Engineer: The target is a DNA-binding helix-turn-helix protein, possibly just one domain of it: MHVRKFFKFVYHTINAVTFGGASMTEAELIIDRLYSLMRERNLTVNRLATLANITPSSLSSLIYRKSVPRVDMLHALCSALGITVHDFFDFPPYNEVEK

The starting design is an 88-residue minibinder: HLSPKERKKALEKILEAMMKDLGKKVARLQRLNKKVMEIRKMGAENPEALSDKTIMRYLRLSQQVRKALKEVISDYRDAQNVFAEIQQ

Backbone model:
Amino acid sequence: MHVRKFFKFVYHTINAVTFGGASMTEAELIIDRLYSLMRERNLTVNRLATLANITPSSLSSLIYRKSVPRVDMLHALCSALGITVHDFFDFPPYNEVEK
Amino acid sequence: HLSPKERKKALEKILEAMMKDLGKKVARLQRLNKKVMEIRKMGAENPEALSDKTIMRYLRLSQQVRKALKEVISDYRDAQNVFAEIQQ
């Protein structure tokens, strides 16, 4: 087995997946948090959008395009989830101060 | 008590096992990522056509890809460390 060739293959795979959108960007962190909260509440995208009084396509587009929501949309989503914006961000790295 | 030569052989055996396992994880990561990218292509072609069920599947798969990627990065780093030790 060619160790250096294998490592090159793994490195290229990591980069391809990362730059294909799987990195932990701000948008990915927020969307991942949103999904976790929806799963706890057994909510679909359409149902959450209805509760937040936004169009399902607006929420789907945010998720699908990996957009960072503006504060007004985030507040509406949090209100629909029954939590505060503070509670929404109660997860790393947003609940920590970097050393 | 292993001699330096015996220790190197043991590390090479460990590295080979690590690379085999990492290869399986990379293959799984690639399969998951392909599924995510297929849904993204469908959404780019027609954003209004994606069903609620498809979007929820996309969210689940995207989370699985991120988790699988973290595991691959961690195992890759560990395998590199073992390889560096063999080279000393």
């Amino acid at each position: 087995m060619h160790v250096r060739k294998f490592f090159k293959f793994v490195y290229h795979t990591i980069n391809a997946v990362t730059f294909g959108g799987a990195s932990m960007t701000e948008a990915e962190l927020i969307i991942d948090r949103l999904y976790s909260l929806m799963r706890e509440r057994n909510l679909t995208v359409n149902r959450l959008a209805t509760l937040a009084n936004i169009t399902p396509s607006s929420l789907s587009s945010l998720i699908y395009r990996k957009s960072v929501p503006r504060v007004d949309m985030l507040h509406a989503l949090c209100s629909a989830l029954g939590i505060t914006v503070h509670d929404f961000f109660d997860f790393p790295p947003y609940n920590e101060v970097e050393k | 008590h292993l001699s330096p030569k015996e220790r190197k052989k043991a590390l090479e055996k460990i590295l080979e096992a690590m690379m085999k396992d990492l290869g399986k994880k990379v293959a799984r990561l690639q399969r998951l990522n392909k599924k995510v990218m297929e849904i993204r292509k469908m959404g780019a072609e027609n954003p209004e056509a994606l069903s609620d069920k498809t979007i929820m599947r996309y969210l689940r798969l995207s989370q699985q890809v991120r988790k699988a990627l973290k595991e691959v990065i961690s195992d890759y780093r560990d395998a590199q460390n073992v390889f560096a030790e063999i080279q000393q």

How does it sit?

Analyst: Its two helices cover the target's Phe7, Val10, Ile14 and Val17, and reach a second patch around Tyr35, Ile63 and Tyr64. Polar links involve the target's Asp32 and Thr44 through Asn46. All structures and binding outcomes here are computed predictions, not measurements.

Engineer: With that design as the template, meaning the best so far, what does G43A/Y76F do?

Analyst: It is predicted to be neutral, so the template stays. Binder Phe76 keeps tyrosine's contacts with the target's Phe7, Val10, Tyr11 and Ile14, suggesting the hydroxyl adds little. Binder Ala43 gains contact with target Tyr64, while binder Arg40 loses it.

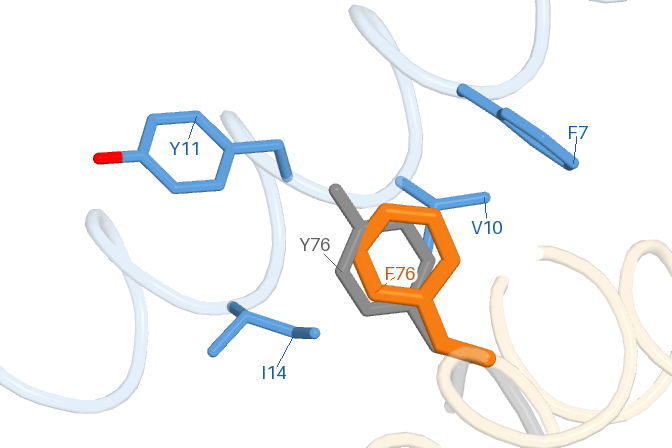
Y76F beside target Phe7, Val10, Tyr11 and Ile14, with the old side chain gray, the new one orange and target residues blue. Throughout, dashed lines are the polar contacts of just the one model drawn; only those that persist from model to model count as bonds in the text.

Engineer: What about L15Q/L59D/F83Y?

Analyst: That is predicted to impair binding severely. Binder Asp59 gives up leucine's contact with target Ile63 and, despite pairing with Arg39, puts negative charge near Asp32, a plausible cost. In the binder, Gln15 still meets target Val3, while Tyr83 loses target Arg4.

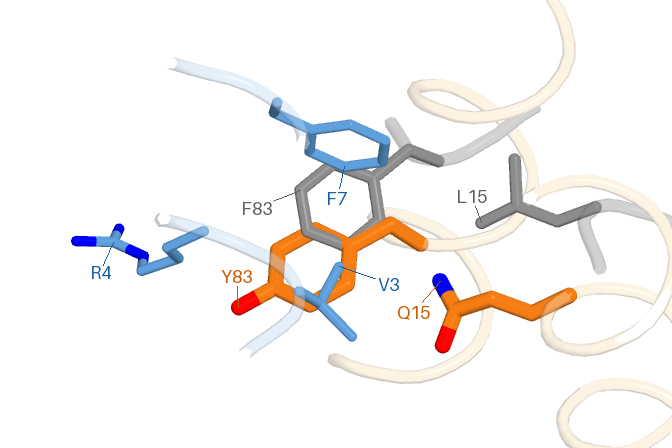
F83Y and L15Q with target Val3, Arg4 and Phe7.

Engineer: And N33H/I55V/Q63R?

Analyst: The calculation favors it, and it becomes the template. Binder Arg63 forms a salt bridge with target Asp32, where glutamine only hydrogen-bonded, and adds a hydrogen bond to Ser36, though Arg39's like charge is close. The binder's His33 adds target Gly20, and its Val55 adds target Ile63 and Tyr64. Any of the three could contribute.

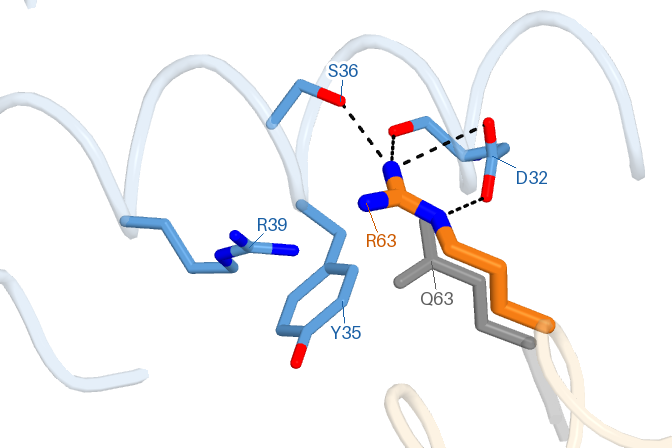
Q63R with target Asp32, Tyr35, Ser36 and Arg39.

Engineer: How does G43L/P47K/R66Y fare?

Analyst: It is expected to reduce affinity sharply. Binder Arg66 bridges the target's acidic Glu28 and Asp32, which uncharged tyrosine cannot do. None of the new side chains holds a lasting contact, and binder Ala44 loses its backbone hydrogen bond to target Arg65.

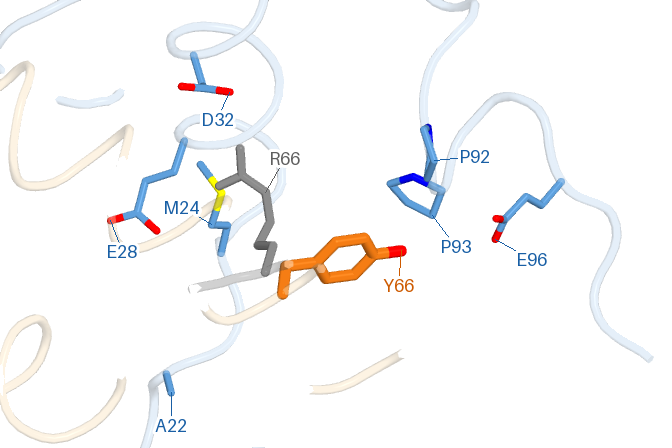
R66Y with target Ala22, Met24, Glu28 and Asp32.

Engineer: What does V55F do?

Analyst: The calculation strongly disfavors it. Valine, on the binder's second helix, nestles against the target's Val45, Ile63 and Tyr64, whereas phenylalanine keeps only Ile63. Neighboring hydrogen bonds go too, suggesting the ring is too bulky here.

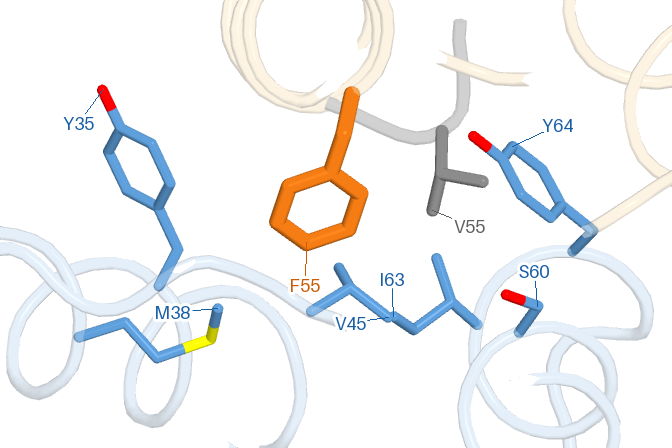
V55F with target Val45, Ile63 and Tyr64.

Engineer: What of G43I/V65I/R66L?

Analyst: It is expected to hurt badly. Binder Ile65 settles against target Ala22, but binder Leu66 loses arginine's salt bridges. Binder Ile43, like glycine, only grazes target Tyr64, and the nearby backbone bond to target Arg65 breaks. Lost charge, added bulk or both could be responsible.

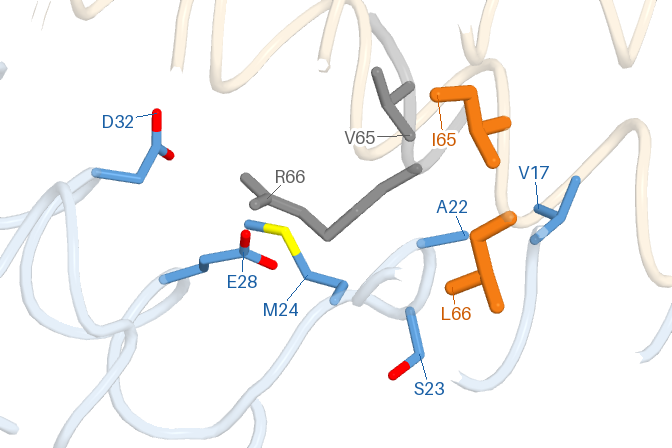
R66L and V65I with target Ala22, Met24, Glu28 and Asp32.

Engineer: And L29Y/E48D?

Analyst: No appreciable change in binding is predicted. Binder Tyr29 keeps target Val17 and adds Thr13, while binder Asp48 remains marginal at target Ser57. Losses elsewhere, including binder Arg66's bridge to target Glu28, may offset the gain.

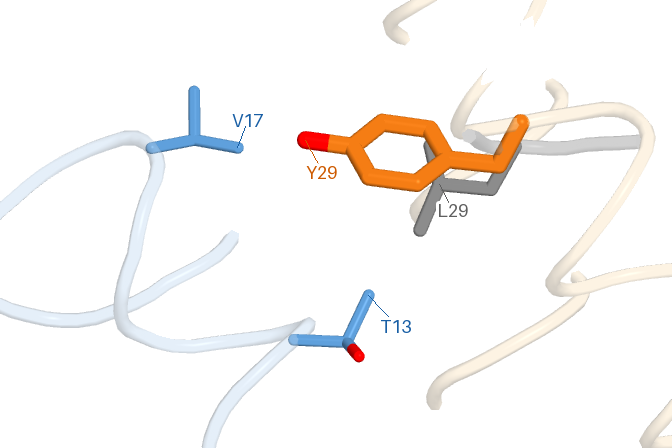
L29Y with target Thr13 and Val17.

Engineer: How about Q30G/D52H/L69Y?

Analyst: This design is predicted to be highly deleterious. Binder Asp52 hydrogen-bonds to target Thr44 and the backbone of Val45 and Asn46; histidine merely rests against Val45. Binder Gly30 forfeits glutamine's bond to target Thr13. Those losses probably outweigh binder Tyr69's added reach to target Gly20 and Gly21.

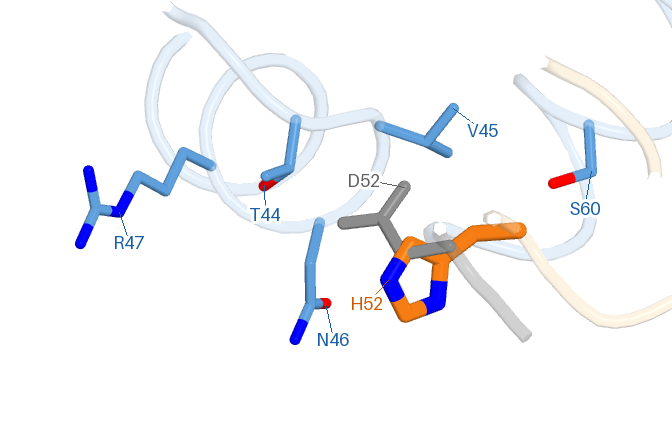
D52H with target Thr44, Val45 and Asn46.

Engineer: What happens with R63D?

Analyst: It is predicted to impair binding. Aspartate pairs with target Arg39, but loses the hydrogen bond to Ser36 and faces Asp32 with a like charge instead of a salt bridge. Complementing Asp32 apparently matters more than complementing Arg39.

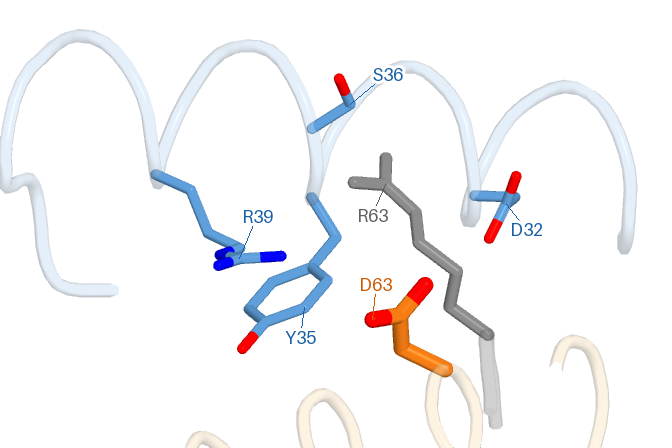
R63D with target Asp32, Tyr35, Ser36 and Arg39.

Engineer: And Y76L?

Analyst: The calculation is essentially indifferent. Leucine keeps the target's Phe7 and Val10 while losing Tyr11 and Ile14, so a smaller hydrophobic side chain seems sufficient.

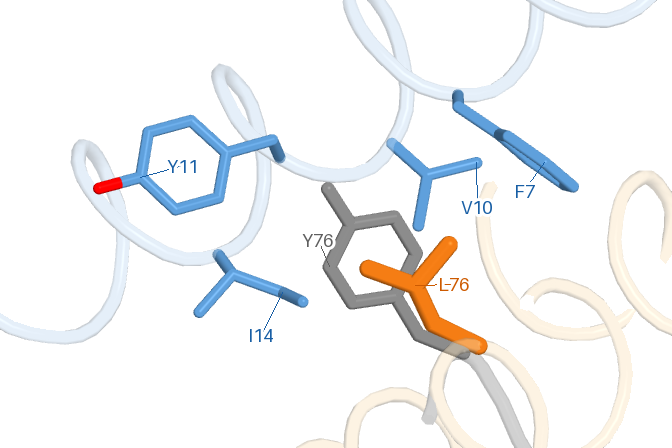
Y76L with target Phe7, Val10, Tyr11 and Ile14.

Engineer: Where does Q30L/R66V/I73L land?

Analyst: It is expected to reduce affinity. Binder Leu30 touches target Thr13 without glutamine's hydrogen bond, and binder Val66 retains target Met24 but neither salt bridge. Binder Leu73 still meets target Ile14, so the polar losses are likelier causes.

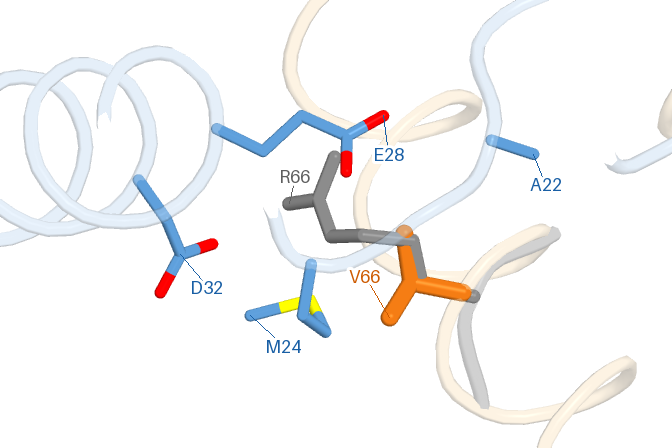
R66V with target Ala22, Met24, Glu28 and Asp32.

Engineer: What about A79I?

Analyst: It is expected to help, and joins the template. Isoleucine meets the same target residue as alanine, Phe7, and may cover its ring more fully. Farther away, the binder's Ala44 gains contact with target Tyr64, and its Val55 a backbone hydrogen bond to that tyrosine.

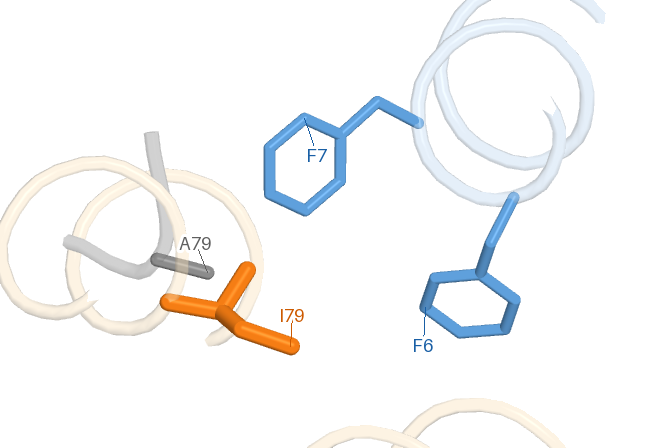
A79I with target Phe6 and Phe7.

Engineer: And R40K?

Analyst: That swap is disfavored by the calculation. Arginine, on the binder's first helix, lies against the target's Tyr64 and Lys66, whereas lysine only skims Gly20 and Tyr64. It may keep an awkward positive charge in Lys66's vicinity without arginine's compensating contacts.

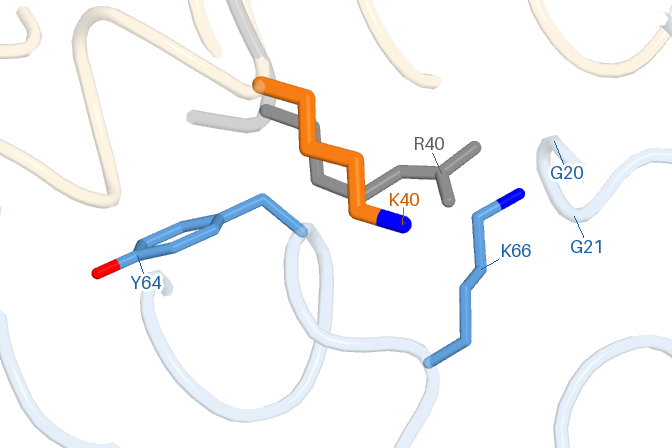
R40K with target Gly20, Tyr64 and Lys66.

Engineer: How does L59F/I73R do?

Analyst: It is predicted to impair binding greatly. Binder Phe59 keeps the target's Tyr35 and Ile63 and adds Ile31; binder Arg73 keeps target Ile14 and hydrogen-bonds to Thr18. These gains don't explain the result, though the binder's Arg40 and Ala44 both lose target Tyr64.

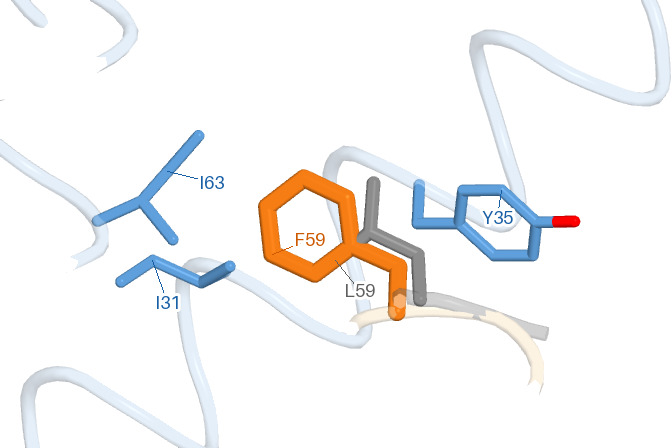
L59F with target Ile31, Tyr35 and Ile63.

Engineer: What of R40E/L50T/R66N?

Analyst: The combination is predicted to be neutral. Binder Glu40 turns a like-charge encounter with target Lys66 into a salt bridge, and binder Thr50 adds a hydrogen bond to target Tyr64. These may offset binder Asn66's loss of the bridges to target Glu28 and Asp32. The template therefore stays, but its Arg66 looks replaceable.

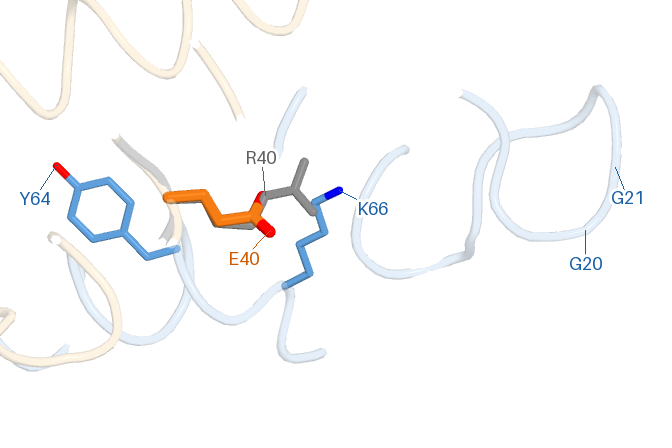
R40E with target Tyr64 and Lys66.

Engineer: And Y58M/Q80H?

Analyst: A large drop in affinity is expected. Binder Tyr58 rests against the target's Ile63 and Tyr64, and methionine holds neither. Binder His80 makes firmer contact with target Phe7 than glutamine, so the missing ring at 58 is the likelier cause.

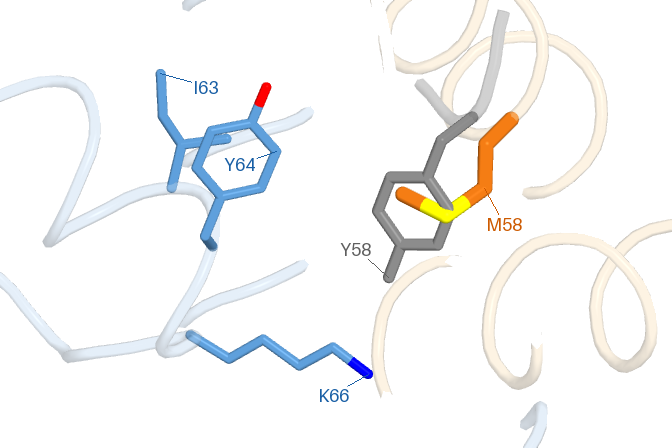
Y58M with target Ile63, Tyr64 and Lys66.

Engineer: What does A44T/L50H do?

Analyst: It is predicted to be beneficial, and both swaps enter the template. In the binder's loop, His50 trades leucine's contact with target Tyr64 for hydrogen bonds to Asn46 and Ser60, and touches Pro56 and Ser57. Histidine plausibly suits this polar surface. Binder Thr44 also leaves target Tyr64, but leans on Arg65 and keeps the backbone bond to it, so either swap may contribute.

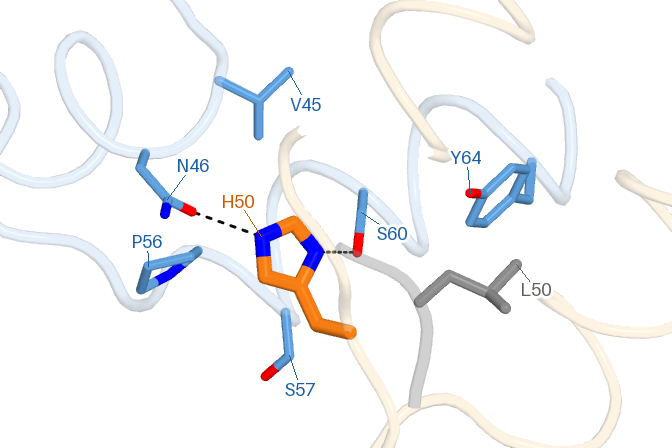
L50H with target Asn46, Pro56, Ser57, Ser60 and Tyr64.

Engineer: How about G43I/I79L?

Analyst: It is heavily disfavored by the calculation. Binder Leu79 keeps target Phe7 and adds Phe6. Binder Ile43 gains nothing at target Tyr64, and neighboring binder Thr44 loses target Arg65 altogether. Crowding at 43 would fit the earlier designs, though no design tests it alone.

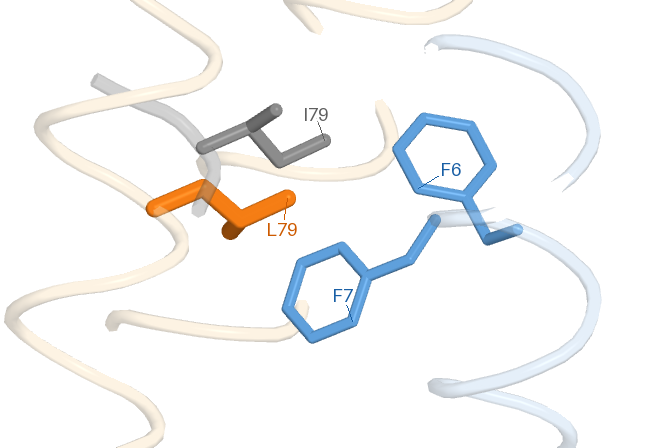
I79L with target Phe6 and Phe7.

Engineer: And Q30R/L69P?

Analyst: It is expected to hurt. Binder Arg30 preserves the hydrogen bond to target Thr13 and adds Phe9. Binder Pro69, however, keeps only Thr18 of leucine's target partners, losing Ile14 and Val17, and proline may also distort the second helix.

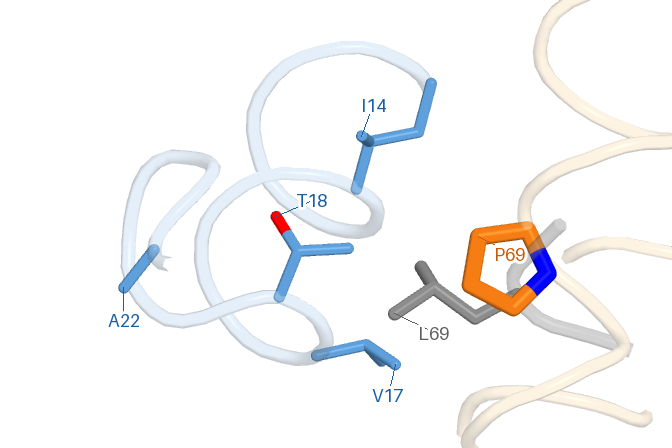
L69P with target Ile14, Val17 and Thr18.

Engineer: Which design is best overall?

Analyst: The one carrying N33H/A44T/L50H/I55V/Q63R/A79I. It is predicted to bind far better than the start, with a confidently modeled interface: HLSPKERKKALEKILEAMMKDLGKKVARLQRLHKKVMEIRKMGTENPEAHSDKTVMRYLRLSRQVRKALKEVISDYRDIQNVFAEIQQ

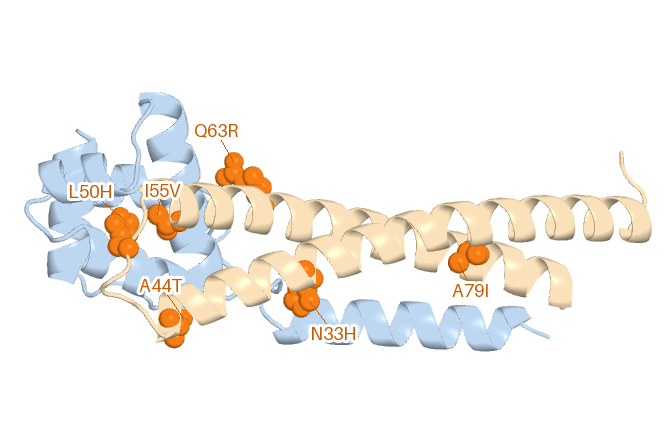
The whole final complex, with the target pale blue, the binder pale orange and side chains that differ from the start as orange spheres.

Engineer: What does this target want from a binder?

Analyst: The predictions favor hydrophobic cover for the target's Phe7, Val10, Ile14 and Val17, including the binder's Leu69, Ile79 and an aromatic or leucine at 76. Against the target's Tyr35, Ile63 and Tyr64, they favor a compact binder Val55, with Tyr58 and Leu59.

The favored polar binder residues are Arg63 facing target Asp32, Asp52 at target Thr44 through Asn46, His50 between target Asn46 and Ser60, and a hydrogen-bonding residue at 30 for target Thr13. Binder Arg66 suits the acidic patch, although other changes may make up for losing it.

On the binder, the predictions argue against phenylalanine at 55, aspartate at 63 and lysine at 40. Less certainly, since these swaps come in groups, they disfavor bulk at 43, aspartate at 59, hydrophobic residues at 66 and proline at 69.